The target was the probable Fe(2+)-trafficking protein from Pseudomonadota.

Target sequence: MGRIVNCIKLKRELAGLDNIPYPGLLGERIFNNVSKEAWQEWINIQTRLINENRLNLADQKSREFLKNKMETFLFEDQNIEIDGYTPLSND

Starting nanobody, numbered sequentially along the chain: EVQLVESGGGLVQPGGSLTLSCAASGFTFDNSDMAWYRQAPGKKRELVAYIWSYGLAFYMDSVKGRFTISRDNAKNSVYLQMNSLRAEDTAVYYCAKPVDDDDDVDPGEDWYWGQGTLVTVSS

This is the structural model for those sequences.
């Protein structure tokens, strides 16, 4: 099945996912708007976040952390800790 | 209603193998993550393995290389293949599903649980 989506992250038409990857409306939003390529980039980032932050997936806060990072990466046009990037902060 | 039914537990010698199964119903299995937990006597329940809906797996360090979590979406089932079993693997093993934001459950519940299946590793 070779479905095409207008990938919101990579901003061009690309191959979409074969299956909805998350329950609920978020899963449908990803399925309709995120390419396989962008999703694979997220999976790579997710693996690094788990390892670098030593996340315990039993903990709901850790799963919420990952969900929040996923949403930011895919939908908010901001990269999560890209090499050489240091965001400005008032804190 | 979410239902999780474990099977496959039993008595096994050290170094032996067992396969645990979990039959799931009452939710959309294909896009839900699943997990196995265990609880040894006098210990807290601990996560053993986690599998995302898309098949990626995560394991606690003490079981890496010995245990394999897998899923069969056609059968609404998740499995735990346990090899090279040790006495410290003795526990009740629970199939688990994380509570999603859309689930209608009481506050403070993080997981749905099965009834558990006992694994005893003894000479």
């Amino acid at each position: 099945m070779g479905r095409i989506v207008n990938c919101i992250k990579l901003k061009r038409e690309l191959a979409g996912l074969d299956n909805i990857p998350y329950p609920g409306l978020l899963g449908e939003r990803i399925f309709n708007n995120v390419s396989k390529e962008a999703w694979q980039e997220w999976i790579n980032i997710q693996t690094r976040l788990i390892n670098e932050n030593r996340l315990n997936l039993a903990d709901q806060k850790s799963r919420e952390f990952l969900k929040n990072k996923m949403e930011t990466f895919l939908f908010e046009d901001q990269n999560i800790e890209i090499d050489g990037y240091t965001p400005l902060s008032n804190d | 209603e979410v239902q999780l039914v474990e099977s496959g537990g039993g008595l096994v010698q050290p170094g032996g193998s067992l396969t645990l199964s979990c039959a799931a119903s009452g939710f959309t299995f294909d896009n839900s993550d699943m997990a196995w937990y265990r609880q040894a006597p006098g210990k807290k329940r601990e996560l053993v393995a986690y599998i995302w809906s898309y098949g990626l797996a995560f394991y606690m360090d003490s079981v890496k290389g010995r245990f394999t979590i897998s899923r069969d979406n056609a059968k609404n089932s998740v499995y735990l293949q346990m090899n090279s079993l040790r006495a410290e693997d003795t526990a009740v093993y629970y199939c688990a599903k994380p509570v999603d934001d859309d689930d209608d459950v009481d506050p403070g519940e993080d997981w749905y649980w099965g009834q558990g299946t006992l694994v005893t590793v003894s000479s």

All structures and binding effects described here were computed, not measured.

In the Asp102 to Asn mutant, the binder's predicted hold on the target was stronger. The starting design could not be placed reliably, whereas the mutant docked with Asn102, in CDR3, grazing target Pro23 and Gly24. Such light contact explains little, though removing a charge from a very acidic loop may have helped. This became the working design.

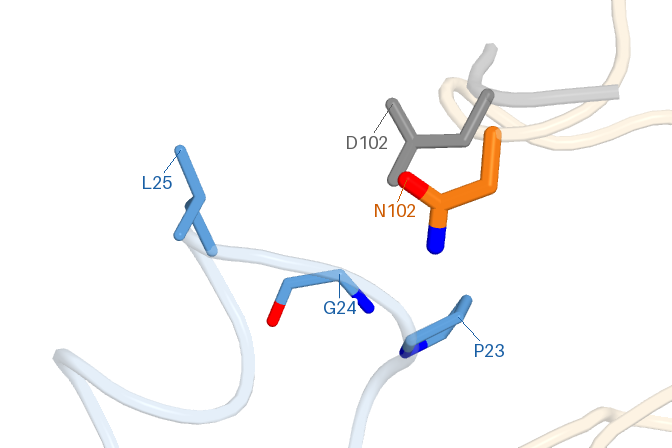
Asp102 to Asn, with the old side chain in gray, the new one in orange, and target Pro23, Gly24 and Leu25 in blue. Each close-up shows one of several predicted models, with close polar atoms joined by dashes; the description keeps to bonds found in a majority of the models.

With Gly55 to Asp in CDR2, modelled recognition of the target was essentially intact. Neither residue made a lasting contact with the target, which probably left the added carboxylate little to affect. The working design kept Gly55.

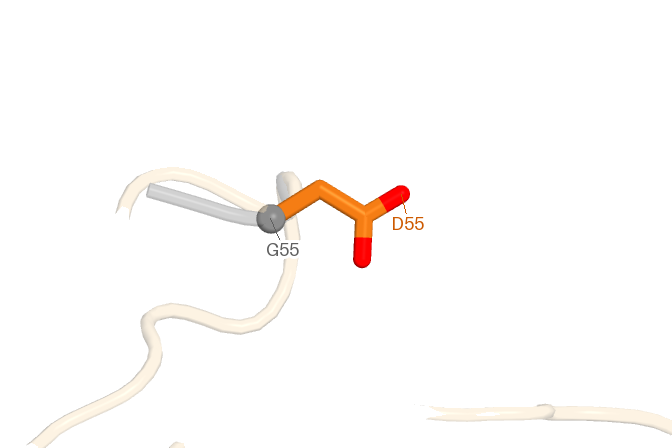
Gly55 to Asp, with no target residue near enough to draw.

Predicted affinity after Tyr54 to Val stood far below that of the working design. This CDR2 tyrosine had rested against target Trp39 and Ile43 and hydrogen-bonded to Gln46. Valine lacks both the reach and the hydroxyl, a likely reason the mutant found no dependable binding position. Tyr54 stayed.

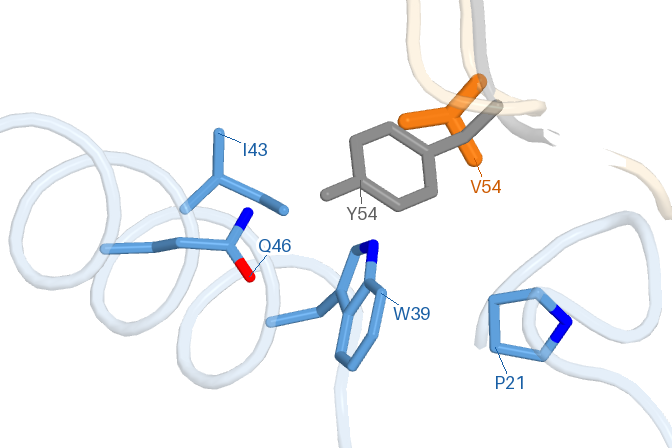
Tyr54 to Val beside target Pro21, Trp39, Ile43 and Gln46.

When Phe58 to Trp in CDR2 was paired with Pro98 to Glu in CDR3, the computed hold was about the same. Trp58 kept the phenylalanine's contact with target Leu57 but lost Ile50, while Glu98 replaced proline's packing against target Arg63 with a salt bridge. The mutations may have been individually neutral or may have offset each other. Neither was carried forward.

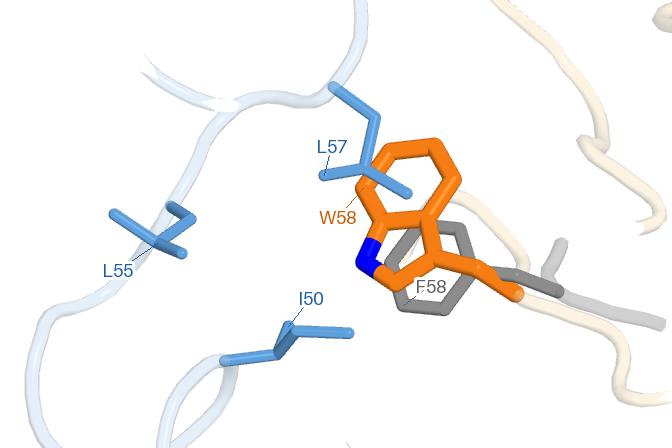
Phe58 to Trp beside target Ile50, Leu55 and Leu57.

In the Asn31 to Val mutant, predicted recognition was far better. Asparagine at this CDR1 position had lain against target Ile20, Tyr22 and Pro23. Valine met only Ile20 and Pro23, but a compact nonpolar side chain plausibly suited that hydrophobic stretch of loop. Elsewhere, binder Asn102 and Asp110 gained hydrogen bonds to the backbone of target Gly24 and Gln60, respectively. Val31 joined Asn102 in the working design.

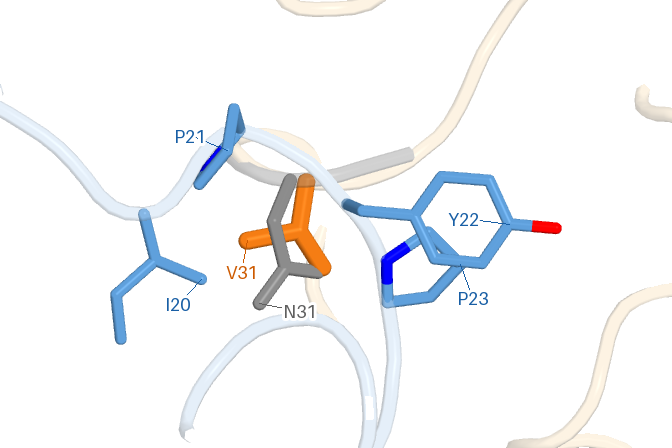
Asn31 to Val beside target Ile20, Pro21, Tyr22 and Pro23.

Expected affinity after Ser53 to Lys and Asp101 to Asn fell far below that of the working design. Ser53 in CDR2 had hydrogen-bonded to the backbone of target Pro21, and Asp101 in CDR3 had formed a salt bridge with target Lys67. The mutant could not be docked with confidence. Lysine may have been too long for the serine's place, but the two effects were not separated, and both mutations were dropped.

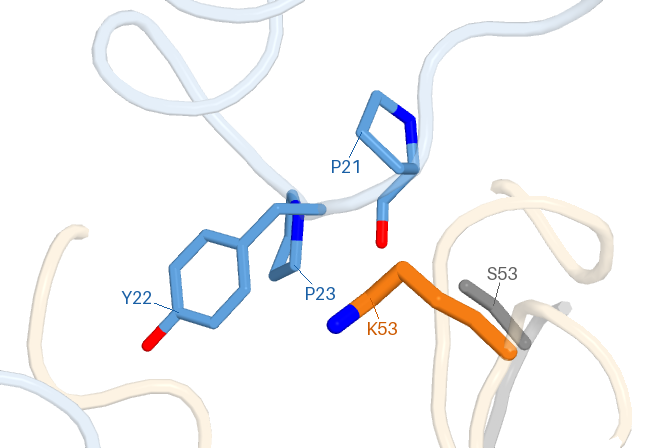
Ser53 to Lys, with the mutant laid onto the earlier design's pose, beside target Pro21, Tyr22 and Pro23.

With Trp52 to Thr in CDR2, the modelled hold was much weaker. The indole had spanned target Gln46, Ile50 and Leu57, a surface that threonine was apparently too small to reach. Binder Leu47 also came away from target Leu57, and Asn102 lost its bond to target Gly24. Trp52 was retained.

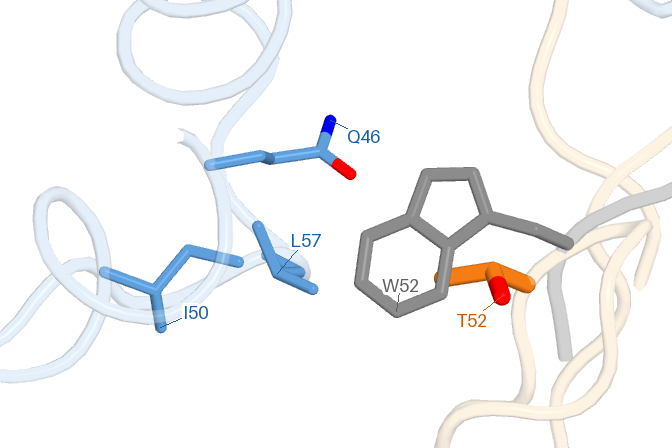
Trp52 to Thr beside target Gln46, Ile50 and Leu57.

In the Leu56 to Ile mutant, computed recognition was poorer. The CDR2 leucine had brushed target Ile43, Gln46 and Thr47, while isoleucine settled against Ile43 alone. These contacts did not clearly account for the loss. The working design kept Leu56.

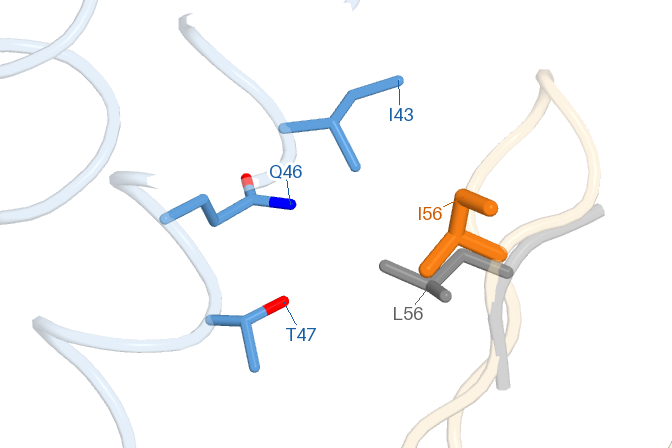
Leu56 to Ile beside target Ile43, Gln46 and Thr47.

Predicted affinity after Pro98 to Val stood far below that of the working design. Proline had leaned on target Arg63, and the mutant had no reliable placement. Since glutamate had been tolerated here alongside Trp58, proline did not seem indispensable. Valine may have disturbed the loop without offering a salt bridge in return. Pro98 stayed.

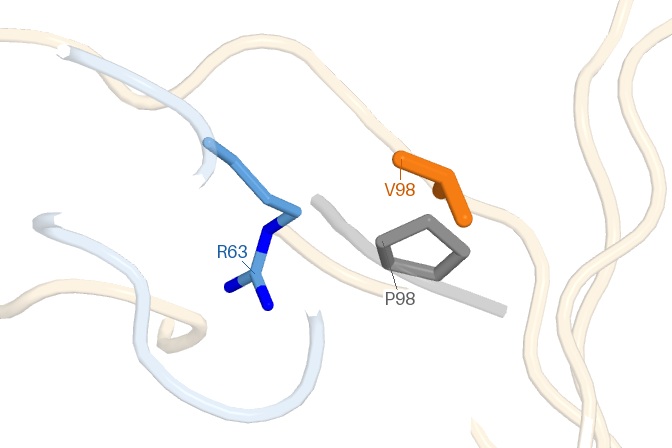
Pro98 to Val beside target Arg63.

In the Val31 to Arg mutant, the expected hold was much weaker. Arginine kept contact with target Ile20 but lost Pro23, and the bond from binder Asn102 to target Gly24 disappeared. A long, charged side chain probably fitted this nonpolar patch poorly, and the mutation was not kept.

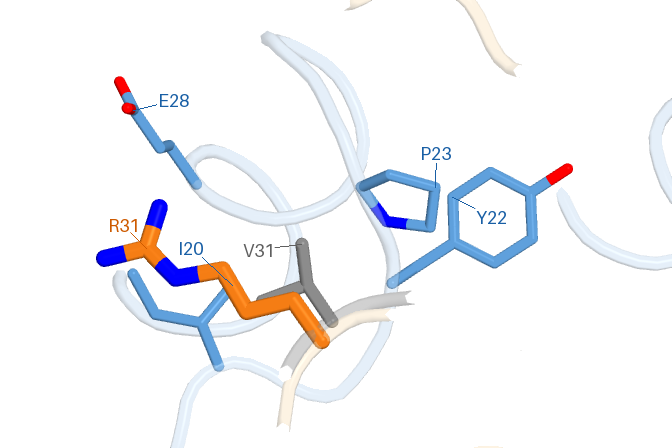
Val31 to Arg beside target Ile20, Tyr22, Pro23 and Glu28.

With Trp111 to Met in CDR3, predicted recognition was far poorer. Tryptophan had lain against target Ala58 and Arg63 and hydrogen-bonded to the Ala58 backbone. Methionine offers neither a broad ring nor a side-chain donor, which may explain why no convincing complex emerged. Trp111 was retained.

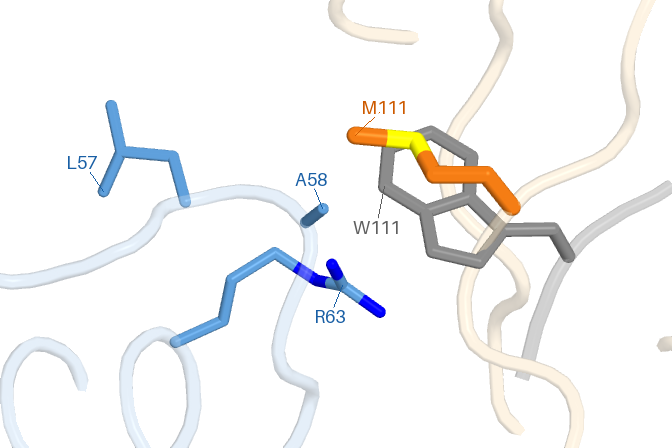
Trp111 to Met beside target Leu57, Ala58 and Arg63.

Modelled affinity after Pro98 to Trp and Trp111 to Glu lay far below that of the working design. Both original residues had touched target Arg63, and the mutant had no settled orientation. Losing Trp111 could have been enough, judging by the methionine mutant, though bulk at position 98 may have contributed. Neither mutation was kept.

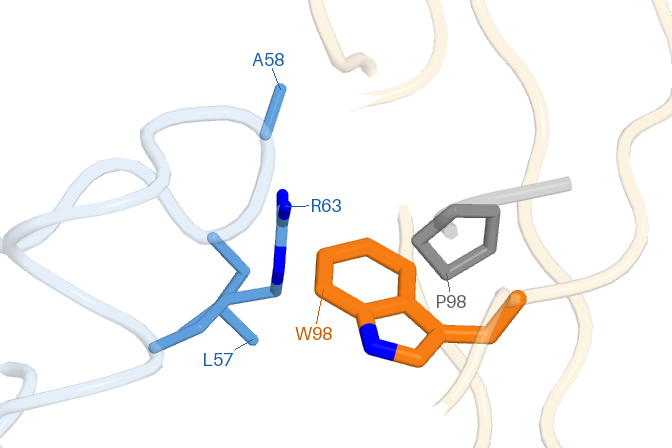
Pro98 to Trp beside target Leu57, Ala58 and Arg63.

In the Asp101 to Pro mutant, the predicted hold was essentially unchanged. Proline gave up the salt bridge to target Lys67 and only skimmed that residue and Tyr22, while binder Asn102 lost its bond to target Gly24. Neither polar interaction therefore appeared essential. The working design remained as it was.

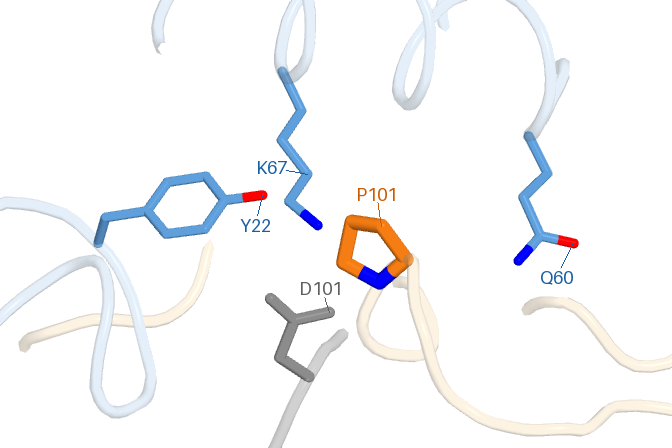
Asp101 to Pro, with the old binder laid onto the new pose, beside target Tyr22, Gln60 and Lys67.

With Tyr50 to Ile in CDR2, computed recognition was much poorer. The tyrosine had bridged target Leu57 and Arg63, and without it the binder's position became uncertain. A shorter, branched side chain presumably could not cover both. Tyr50 stayed.

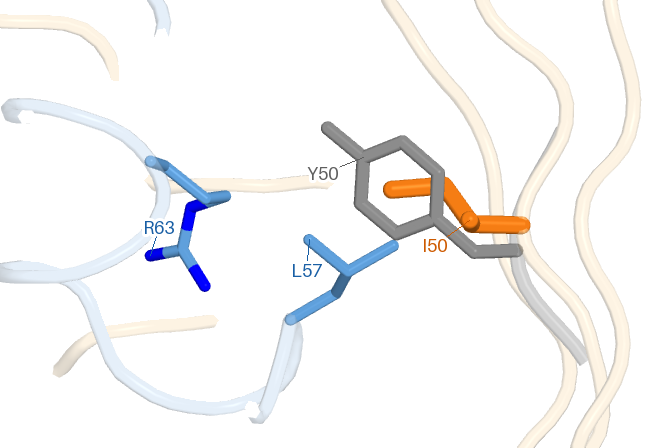
Tyr50 to Ile beside target Leu57 and Arg63.

Predicted affinity after Val31 to Thr and Asp101 to Tyr stood far above that of the working design. Thr31, similar in shape to valine, kept target Ile20 and Pro23 and added Tyr22. Tyr101 exchanged the salt bridge for packing against target Tyr22, Pro23, Leu26 and Lys67, with hydrogen bonds to the backbone of Pro23, Leu25 and Leu26. Binder Tyr37 lost contact with target Ala58, and Asn102 and Asp110 lost their bonds to target Gly24 and Gln60. The tyrosine's new network may have outweighed those losses, but neither mutation was tested alone. Both entered the working design.

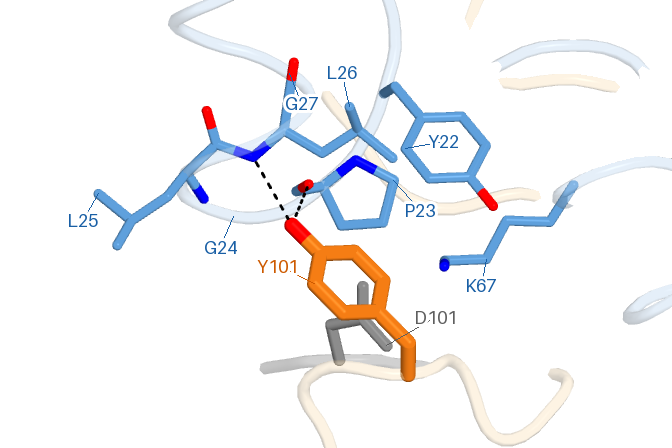
Asp101 to Tyr beside target Tyr22, Pro23, Gly24, Leu25, Leu26, Gly27 and Lys67.

When Trp52 to Leu was combined with Tyr101 to Phe, the modelled hold was much weaker. Leu52 only grazed target Gln46, giving up Ile50 and Leu57. Phe101, lacking the hydroxyl, lost the backbone hydrogen bonds and lay against target Gln60, Arg63, Glu64 and Lys67. The wider interface shifted too: binder Leu56 and Phe58 gained target Thr47 and Ile50, while binder Leu47, Ser53 and Asp110 lost their links to target Leu57, Pro21 and Arg63. Either mutation could have driven the decline, and both were dropped.

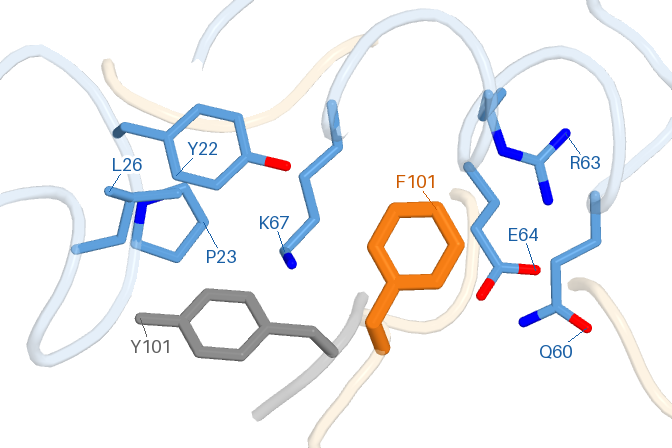
Tyr101 to Phe beside target Tyr22, Pro23, Leu26, Gln60, Arg63, Glu64 and Lys67.

The best design overall differed from the start by Asn31 to Thr, Asp101 to Tyr and Asp102 to Asn. Its interface was confidently modelled, and it was predicted to bind far better than the starting nanobody.

Best sequence: EVQLVESGGGLVQPGGSLTLSCAASGFTFDTSDMAWYRQAPGKKRELVAYIWSYGLAFYMDSVKGRFTISRDNAKNSVYLQMNSLRAEDTAVYYCAKPVDYNDDVDPGEDWYWGQGTLVTVSS

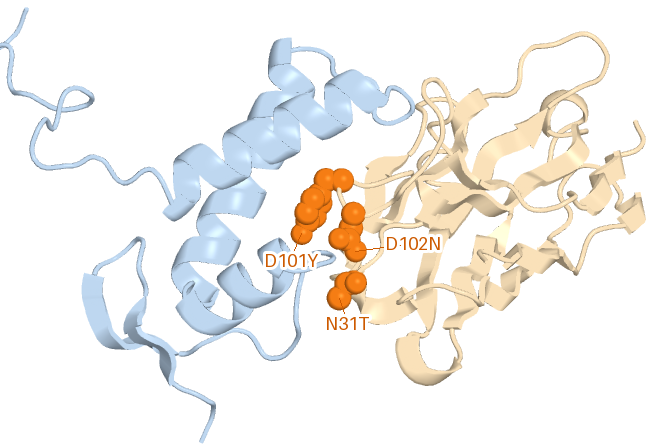
The whole final complex, with the target in pale blue, the binder in pale orange and the side chains that differ from the start as orange spheres.

The predictions favored a binder that covered the target's helices and neighboring loop with aromatic side chains. Tyr54 served target Trp39, Ile43 and Gln46; Trp52 served Gln46, Ile50 and Leu57; Tyr50 served Leu57 and Arg63; and Trp111 served Ala58 and Arg63. Binder Leu47, Phe58, Pro98 and Asp110 supplied supporting contacts. Along target Ile20 to Leu26, the preference was for close packing and hydrogen bonds to the backbone, provided by a compact valine or threonine at binder position 31, a small polar Ser53 and, in combination with Thr31, a tyrosine at 101. Neutral asparagine was preferred to aspartate at 102.

Adding an acid at binder position 55 or preserving the salt bridge to target Lys67 brought no evident predicted benefit. The predictions argued against replacing the aromatics at 50, 52, 54 or 111 with smaller side chains, and against arginine at 31, isoleucine at 56 and valine at 98. Lysine at 53, tryptophan at 98 and phenylalanine at 101 were also suspect, although each was seen only alongside another mutation.